Shaping a minibinder for a DUF2190 domain

How does a small helical protein hold on to a surface that mixes aromatic rings, charged side chains and exposed backbone? Rings need nonpolar cover, while polar groups that lose their water need new partners. This is the problem posed by a DUF2190 domain-containing protein from Verrucomicrobiota.

The target sequence, possibly one domain of the protein: MKISNNNTGTHSGHITKLASVNIGQKHLLGVFGKYYTQVEVCKADQAPFGVMTDIASINEPINVAILGNTGTSLKMVAAVAIKAGSMVFTADNGRIQALPTVKGNYYEIGMALTDAEKDDDVEVASCVARKVTI

The starting binder, 73 residues long: MEEFLRILREYFPEDDKIYMEVASRIEAEGPDIEFRDLQQIVMNVAAEEPDQRRVMLLLEAFQRYMEWLERNQ

Backbone model:
Amino acid sequence: MKISNNNTGTHSGHITKLASVNIGQKHLLGVFGKYYTQVEVCKADQAPFGVMTDIASINEPINVAILGNTGTSLKMVAAVAIKAGSMVFTADNGRIQALPTVKGNYYEIGMALTDAEKDDDVEVASCVARKVTI
Amino acid sequence: MEEFLRILREYFPEDDKIYMEVASRIEAEGPDIEFRDLQQIVMNVAAEEPDQRRVMLLLEAFQRYMEWLERNQ
């Protein structure tokens, strides 16, 4: 299947890929799969490239908003309560968390613009991921 | 992967830290490297680079490689 991509020659901040797993919730962090055409849910110890903005079944097209696009904030799903103004980091299952306390490698991906409870959407001023070791 | 490194040379000389680090990590993955591995290499090198302009050049190179893959699949 041919995937249309609108970032050729002019960067739009979004790309379309195929879901390599079921994506059951909007706004989960994404990584590429085995092939350049695929995306899947980001783990806490992976560097995400963007946010999957839709729900999709396996092999369906899904829109991905690329991290660090200065033209827009991005919604992401909170794994824990988040306070506006705090930096946010990768968590399990494509979600975000406050500064991790469990030893490991994580990625700082932006600043929360809104307060949110666990499982809510958080507006994030996103940046290209920065590696953080706890 | 040879094509990604060829594209990358247009942005960074072979003695540049970014080129050397990317090439080294690609070689370490071996011949069965998957796209997910390449993406992680690029993003990790970018995540470690302090100069934002150089980060953006690296990501541009990667985007050109993805465009090349689309044309040459």

All structures here are computed, and each change in binding is a structure prediction model's judgment of that variant's interface, with nothing measured. Each trial mutates the working design, the best so far, and is compared with it. Mutations are always in the binder and carry forward only where stated.

Problem 1. Binder F35, in helix 3, packs against target F32, Y35 and Y36 and makes a backbone hydrogen bond with target K34. Binder F62, in helix 4, also meets target F32. What do F35N and F62V do together?

Solution. The predicted effect is strongly negative, and the binder has no reliable placement. Removing both rings probably leaves the target's aromatic patch poorly covered, though neither mutation can be blamed individually.

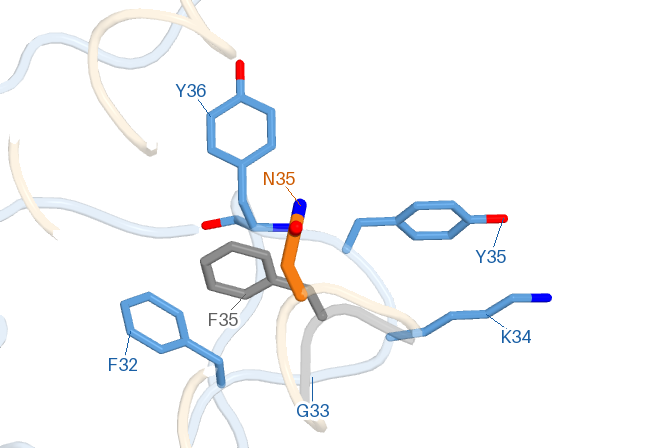
F35N is overlaid on the earlier design's pose near target F32, Y35 and Y36, with the old side chain gray, the new one orange and target residues blue. In every panel, a dashed line is a polar contact in that particular model; the discussion ignores those that don't recur across predictions.

Problem 2. Binder Q52, in helix 4, only grazes target V128. How does Q52M fare?

Solution. It comes out ahead in the prediction and joins the working design. Methionine packs against target V128, and its flexible, nonpolar chain likely suits valine better than an amide does. Nearby, binder E48 gains contact with target K131, while binder A47 loses a backbone hydrogen bond to target R130.

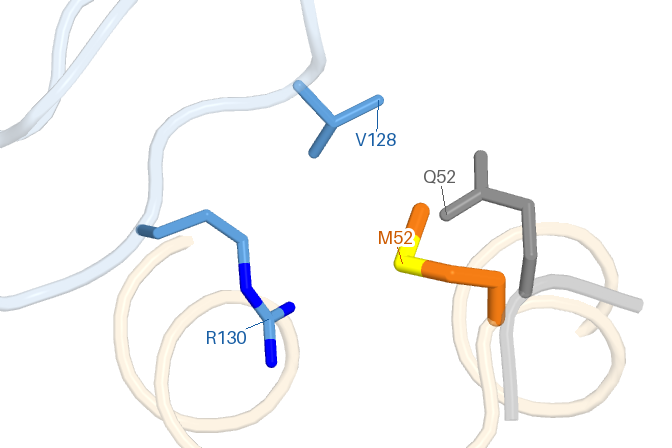
Q52M is shown with target V128 and R130.

Problem 3. In helix 3, binder Q40 rests on target Q46 and A47 and hydrogen-bonds to the latter's backbone. The binder's own A47 sits against target Y107, R130 and K131, pairing backbones with K131. What follows from Q40E with A47S?

Solution. The pair is computed to be highly unfavorable, with no dependable pose. Glutamate lacks glutamine's hydrogen-bond donor, and serine brings a hydroxyl into a close-packed spot. Either could be responsible.

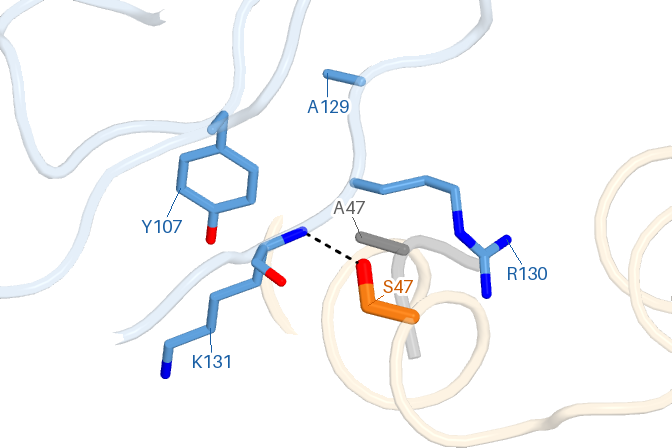
A47S is shown with target Y107, R130 and K131.

Problem 4. Binder Q39, in helix 3, lies on target F32 and hydrogen-bonds to the backbone of target F32 and A47. Binder F35 covers the neighboring aromatic patch. What happens with F35L and Q39H?

Solution. The variant scores far below the working design, and the model cannot settle on a complex. A rigid histidine may fit poorly so near the target backbone, or leucine may match the rings badly. The trial does not separate these possibilities.

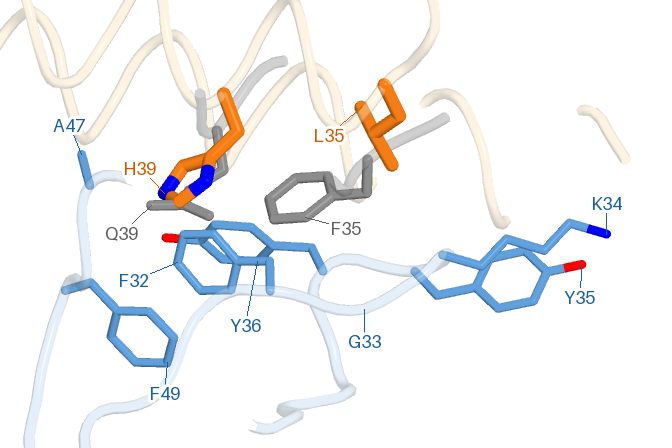
Q39H and F35L are shown with target F32, Y35, Y36, A47 and F49.

Problem 5. In the working design, binder F62 contacts both F32 and F49 of the target. What is the effect of F62W?

Solution. It is predicted to be severely damaging. Tryptophan makes no consistent target contact, binder Q39 loses its hydrogen bonds to the target backbone, and binder M66 leaves target F49. The larger ring probably does not fit the space that phenylalanine fills, so its neighbors are disturbed too.

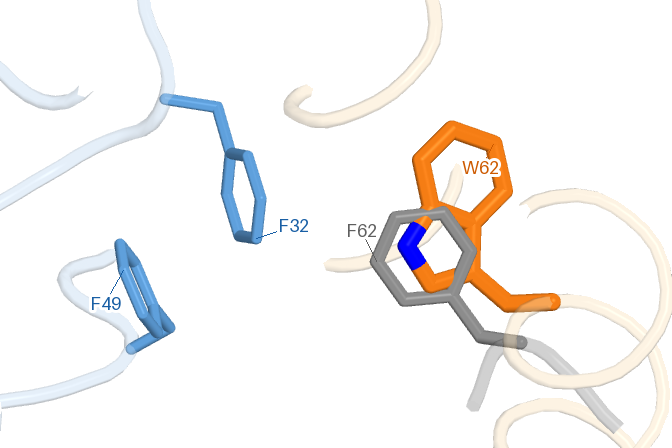
F62W is shown with target F32 and F49.

Problem 6. Binder L59, in helix 4, packs against target V128. How does L59S compare?

Solution. It comes out far behind in the prediction, without a trustworthy binding mode. This single mutation suggests that the position needs nonpolar bulk, since serine is too short and polar to cover valine as leucine does.

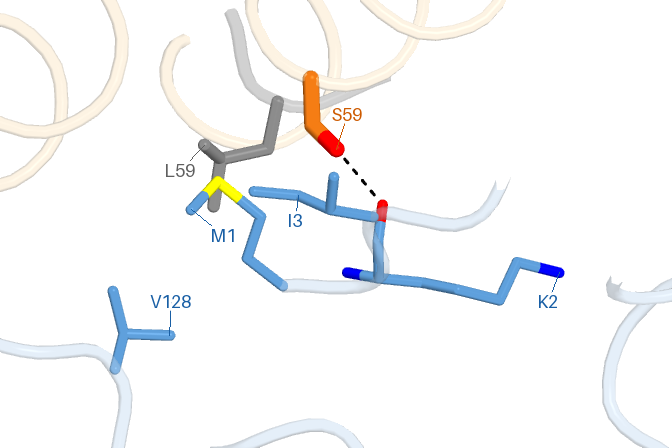
L59S is shown with target K2, I3 and V128.

Problem 7. Binder Q40 reaches target Q46 and the backbone of target A47. What does Q40V do?

Solution. The predicted effect is sharply negative, and the pose becomes uncertain. Valine's side chain cannot hydrogen-bond, and its branching near the backbone suits helices poorly. The glutamine probably matters for both its reach and its amide.

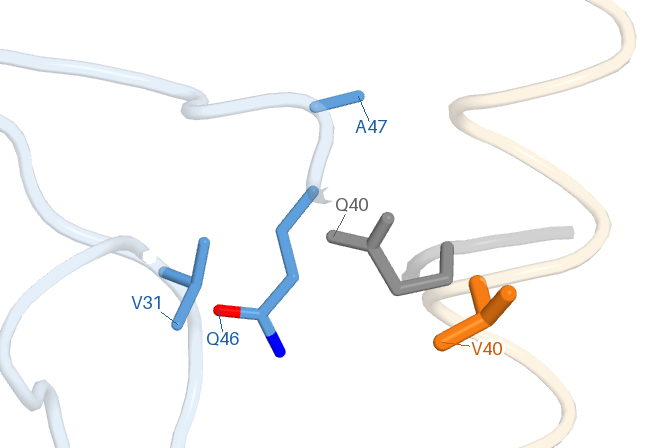
Q40V is shown with target V31, Q46 and A47.

Problem 8. Binder R36, in helix 3, lies along target G33 and K34, pairs backbones with G33 and forms a salt bridge with target E40. Binder E70, in helix 4, just brushes target Y36. What comes of R36E with E70R?

Solution. The combination scores well below the working design and yields no credible pose. A glutamate at binder position 36 would face the like charge of target E40. Repulsion is a plausible cause, although E70R may contribute.

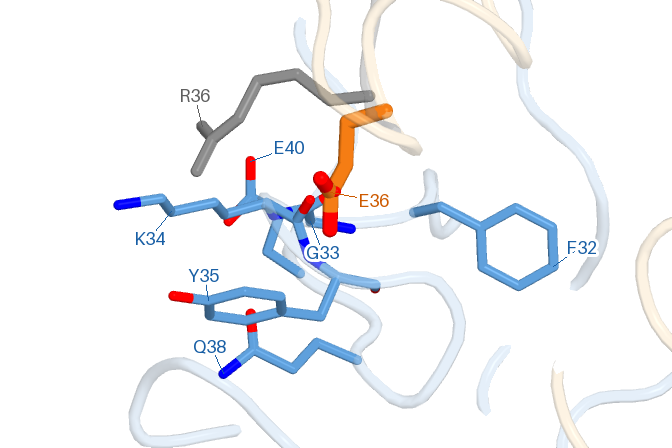
R36E is overlaid on the earlier design's pose near target G33, K34 and E40.

Problem 9. Binder P50, in a loop, has only slight contact with target R130, while binder L69, in helix 4, leans on target Y36. What do P50Q and L69V bring?

Solution. They are computed to be very unfavorable, leaving the binder's position unresolved. Losing proline may loosen the loop, and the shorter valine may fall short of the tyrosine. Their separate effects are unknown.

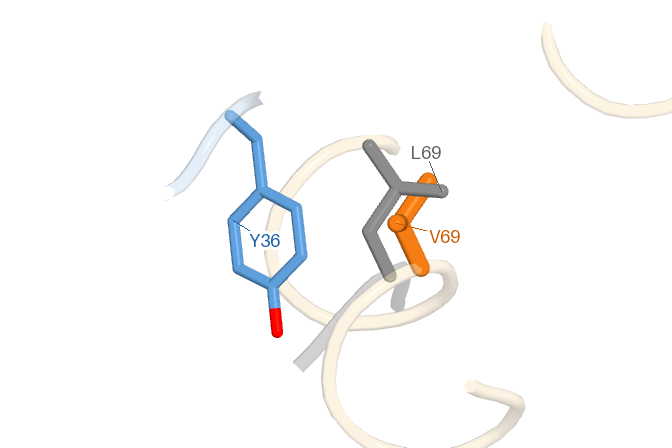
L69V is shown with target Y36.

Problem 10. Binder Q40 bonds to the backbone of target A47, and binder L69 covers target Y36. How do Q40E and L69A fare together?

Solution. The prediction puts them far behind, with no well-defined complex. Alanine gives up most of leucine's packing surface. Glutamate, like valine earlier, cannot donate a side-chain hydrogen bond, which fits a need for the amide at binder position 40, though Q40E is not isolated here.

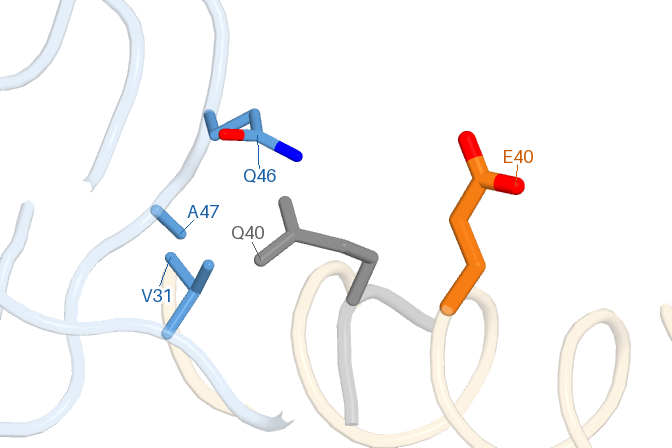
Q40E is shown with target V31, Q46 and A47.

Problem 11. Binder R36 contacts target G33 and K34 and pairs its charge with target E40. What does R36A do alone?

Solution. The mutation is predicted to be heavily damaging, and no convincing pose emerges. Alanine could still make a backbone hydrogen bond, so the loss likely comes from the missing side chain, with its salt bridge and long packing surface.

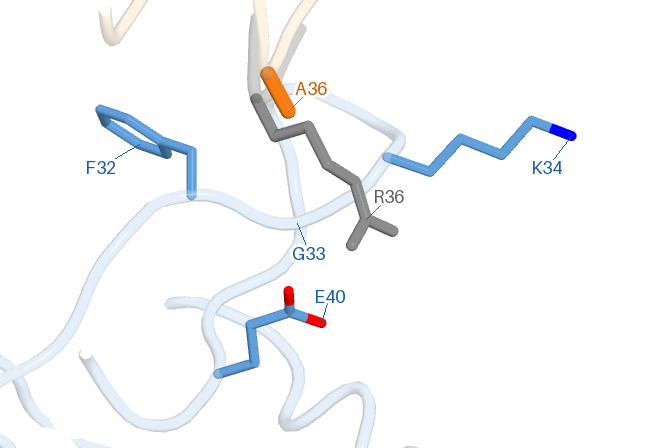
R36A is shown with target F32, G33, K34 and E40.

Problem 12. Binder E34, in a loop, lies against target K34. Binder N44, in helix 3, both touches and hydrogen-bonds to target Y107. What results from E34Q and N44M?

Solution. The predicted effect is large and negative, and the model cannot place the binder with assurance. One mutation removes a negative charge beside a lysine, and the other removes the tyrosine's polar partner. Either loss might explain the result.

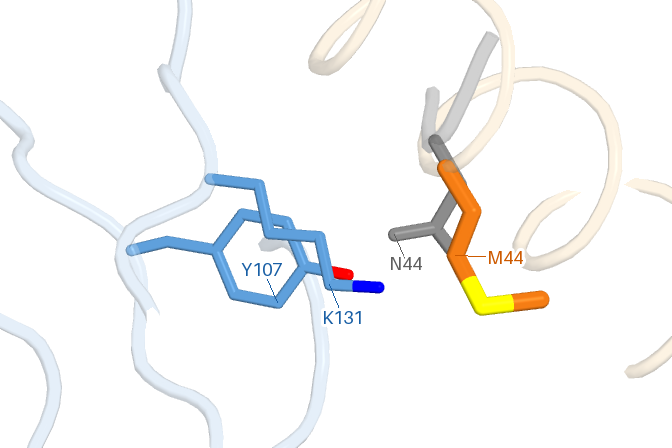
N44M is shown with target Y107 and K131.

Problem 13. Binder F35 spans target F32, Y35 and Y36, and binder Q63, in helix 4, rests on target T10. What happens with F35D and Q63E?

Solution. The variant scores above the working design, and both mutations are carried forward. Aspartate gives up target F32, but keeps contact with the tyrosines and the backbone bond to target K34, and adds a hydrogen bond to the backbone of target Y36. Binder E63 only skims target G9 and T10. Binder R36 gains contact with target F32, while binder M43 leaves target A47 and binder M66 leaves target F49. The new hydrogen bond may offset the lost ring, but the gain belongs to the pair.

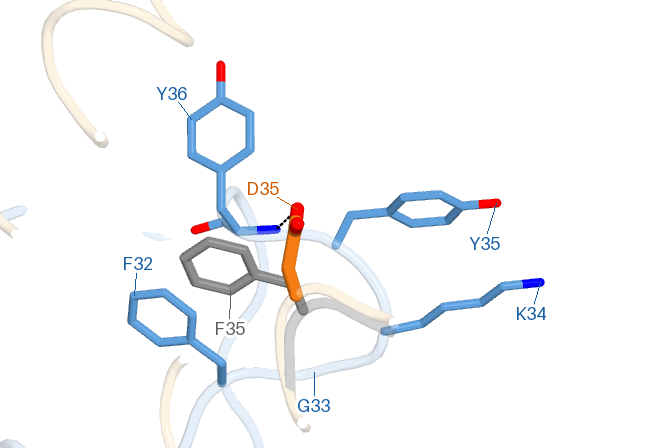
F35D is shown with target F32, K34, Y35 and Y36.

Problem 14. Binder P13, in a loop, has no lasting contact with the target. Binder D35 touches target Y35 and Y36 and bonds to the backbone of Y36. How do P13A and D35F compare?

Solution. They come out behind in the prediction, so the working design keeps P13 and D35. Phenylalanine regains the aromatic patch but forfeits the bond to target Y36, and alanine stays clear of the target. Binder M43 returns to target A47, while binder R36 and F62 both lose target F32. That loss may matter, as may a more flexible loop without proline.

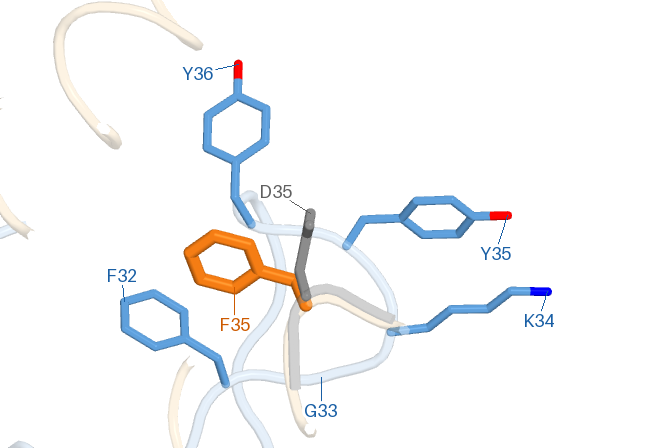
D35F is shown with target F32, Y35 and Y36.

Problem 15. Binder E48, in helix 3, lies along target K131 and forms a salt bridge with it. Binder M66, in helix 4, covers target F32 and Y36. What do E48D and M66S do?

Solution. The result is computed to be markedly unfavorable. Aspartate loses the salt bridge and merely grazes target R130 and K131, while serine hardly reaches target Y36. Binder Q40 also stops packing on target A47, as does binder N44 on target Y107. Both replacements seem too short, even though aspartate keeps the charge, but their shares of the loss are unknown.

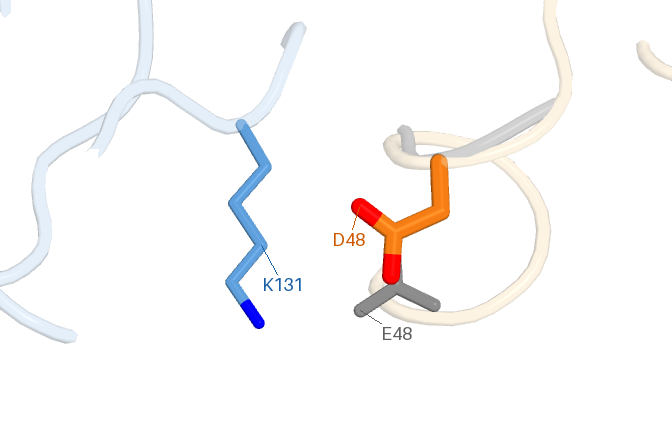
E48D is shown with target K131.

Problem 16. Binder R36 now contacts target F32, G33 and K34 as well as bridging to target E40, and binder L59 meets target V128. What follows from R36M with L59A?

Solution. The pair scores far below the working design, with no secure pose. Methionine keeps much of arginine's length but no charge, and alanine removes nonpolar bulk. Both changes echo earlier losses at these positions, so either may be enough.

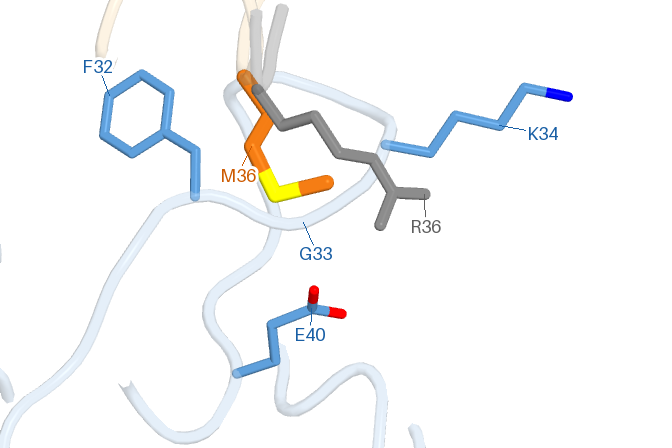
R36M is overlaid on the earlier design's pose near target F32, K34 and E40.

Problem 17. Binder D35 bonds to the target backbone at K34 and Y36. Binder Q39 lies on target F32 and bonds to the backbone of target F32 and A47. What is the effect of D35F with Q39G?

Solution. It is predicted to be highly advantageous, and this variant becomes the working design. Phenylalanine again covers target F32, Y35 and Y36, while glycine scarcely touches F32 and gives up glutamine's hydrogen bonds. Binder M52 packs on target V128 once more, though binder R36 loses target F32 and binder Q40 no longer packs on target A47. Because D35F fell behind when paired with P13A, the ring's value seems to depend on context. Removing the side chain at binder position 39 may let the helix seat better, but Q39G is never tested alone and the contacts do not settle the cause.

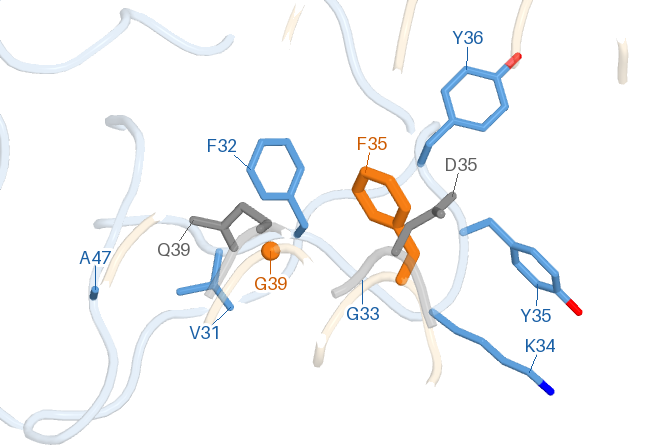
D35F and Q39G are shown with target F32, Y35, Y36 and A47.

The best design overall carries Q39G, Q52M and Q63E, with F35 restored. Its modelled interface is confident, and it comes out far ahead of the start in the prediction.

The final sequence: MEEFLRILREYFPEDDKIYMEVASRIEAEGPDIEFRDLGQIVMNVAAEEPDMRRVMLLLEAFERYMEWLERNQ

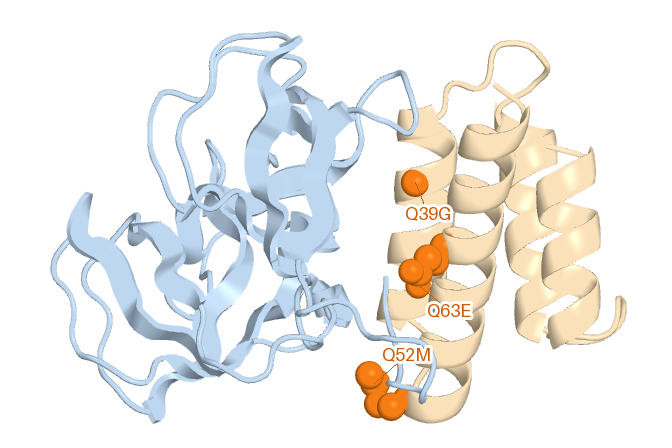
The whole final complex is shown with the target pale blue, the binder pale orange and side chains that differ from the start as orange spheres.

The predictions favor a binder that covers the target's nonpolar patches with side chains of well-matched size. Binder F35, F62, M66 and L69 surround target F32, Y35 and Y36, while binder M43 meets target F49. Position 62 prefers phenylalanine to tryptophan. Position 35 can also take aspartate, at least alongside Q63E, but the best design has phenylalanine there with glycine at 39. Target V128 calls for substantial nonpolar partners, leucine at binder position 59 and methionine at 52.

Among polar contacts, single mutations most clearly support binder R36, which pairs with target E40, and binder Q40, which bonds to the backbone of target A47. Paired mutations give weaker support for keeping binder N44 at target Y107, a small binder A47 against target R130 and K131, and the full reach of binder E48 toward target K131. The predictions argue against removing the positive charge at binder position 36, losing the amide at 40, putting a small polar residue at 59 or enlarging the ring at 62.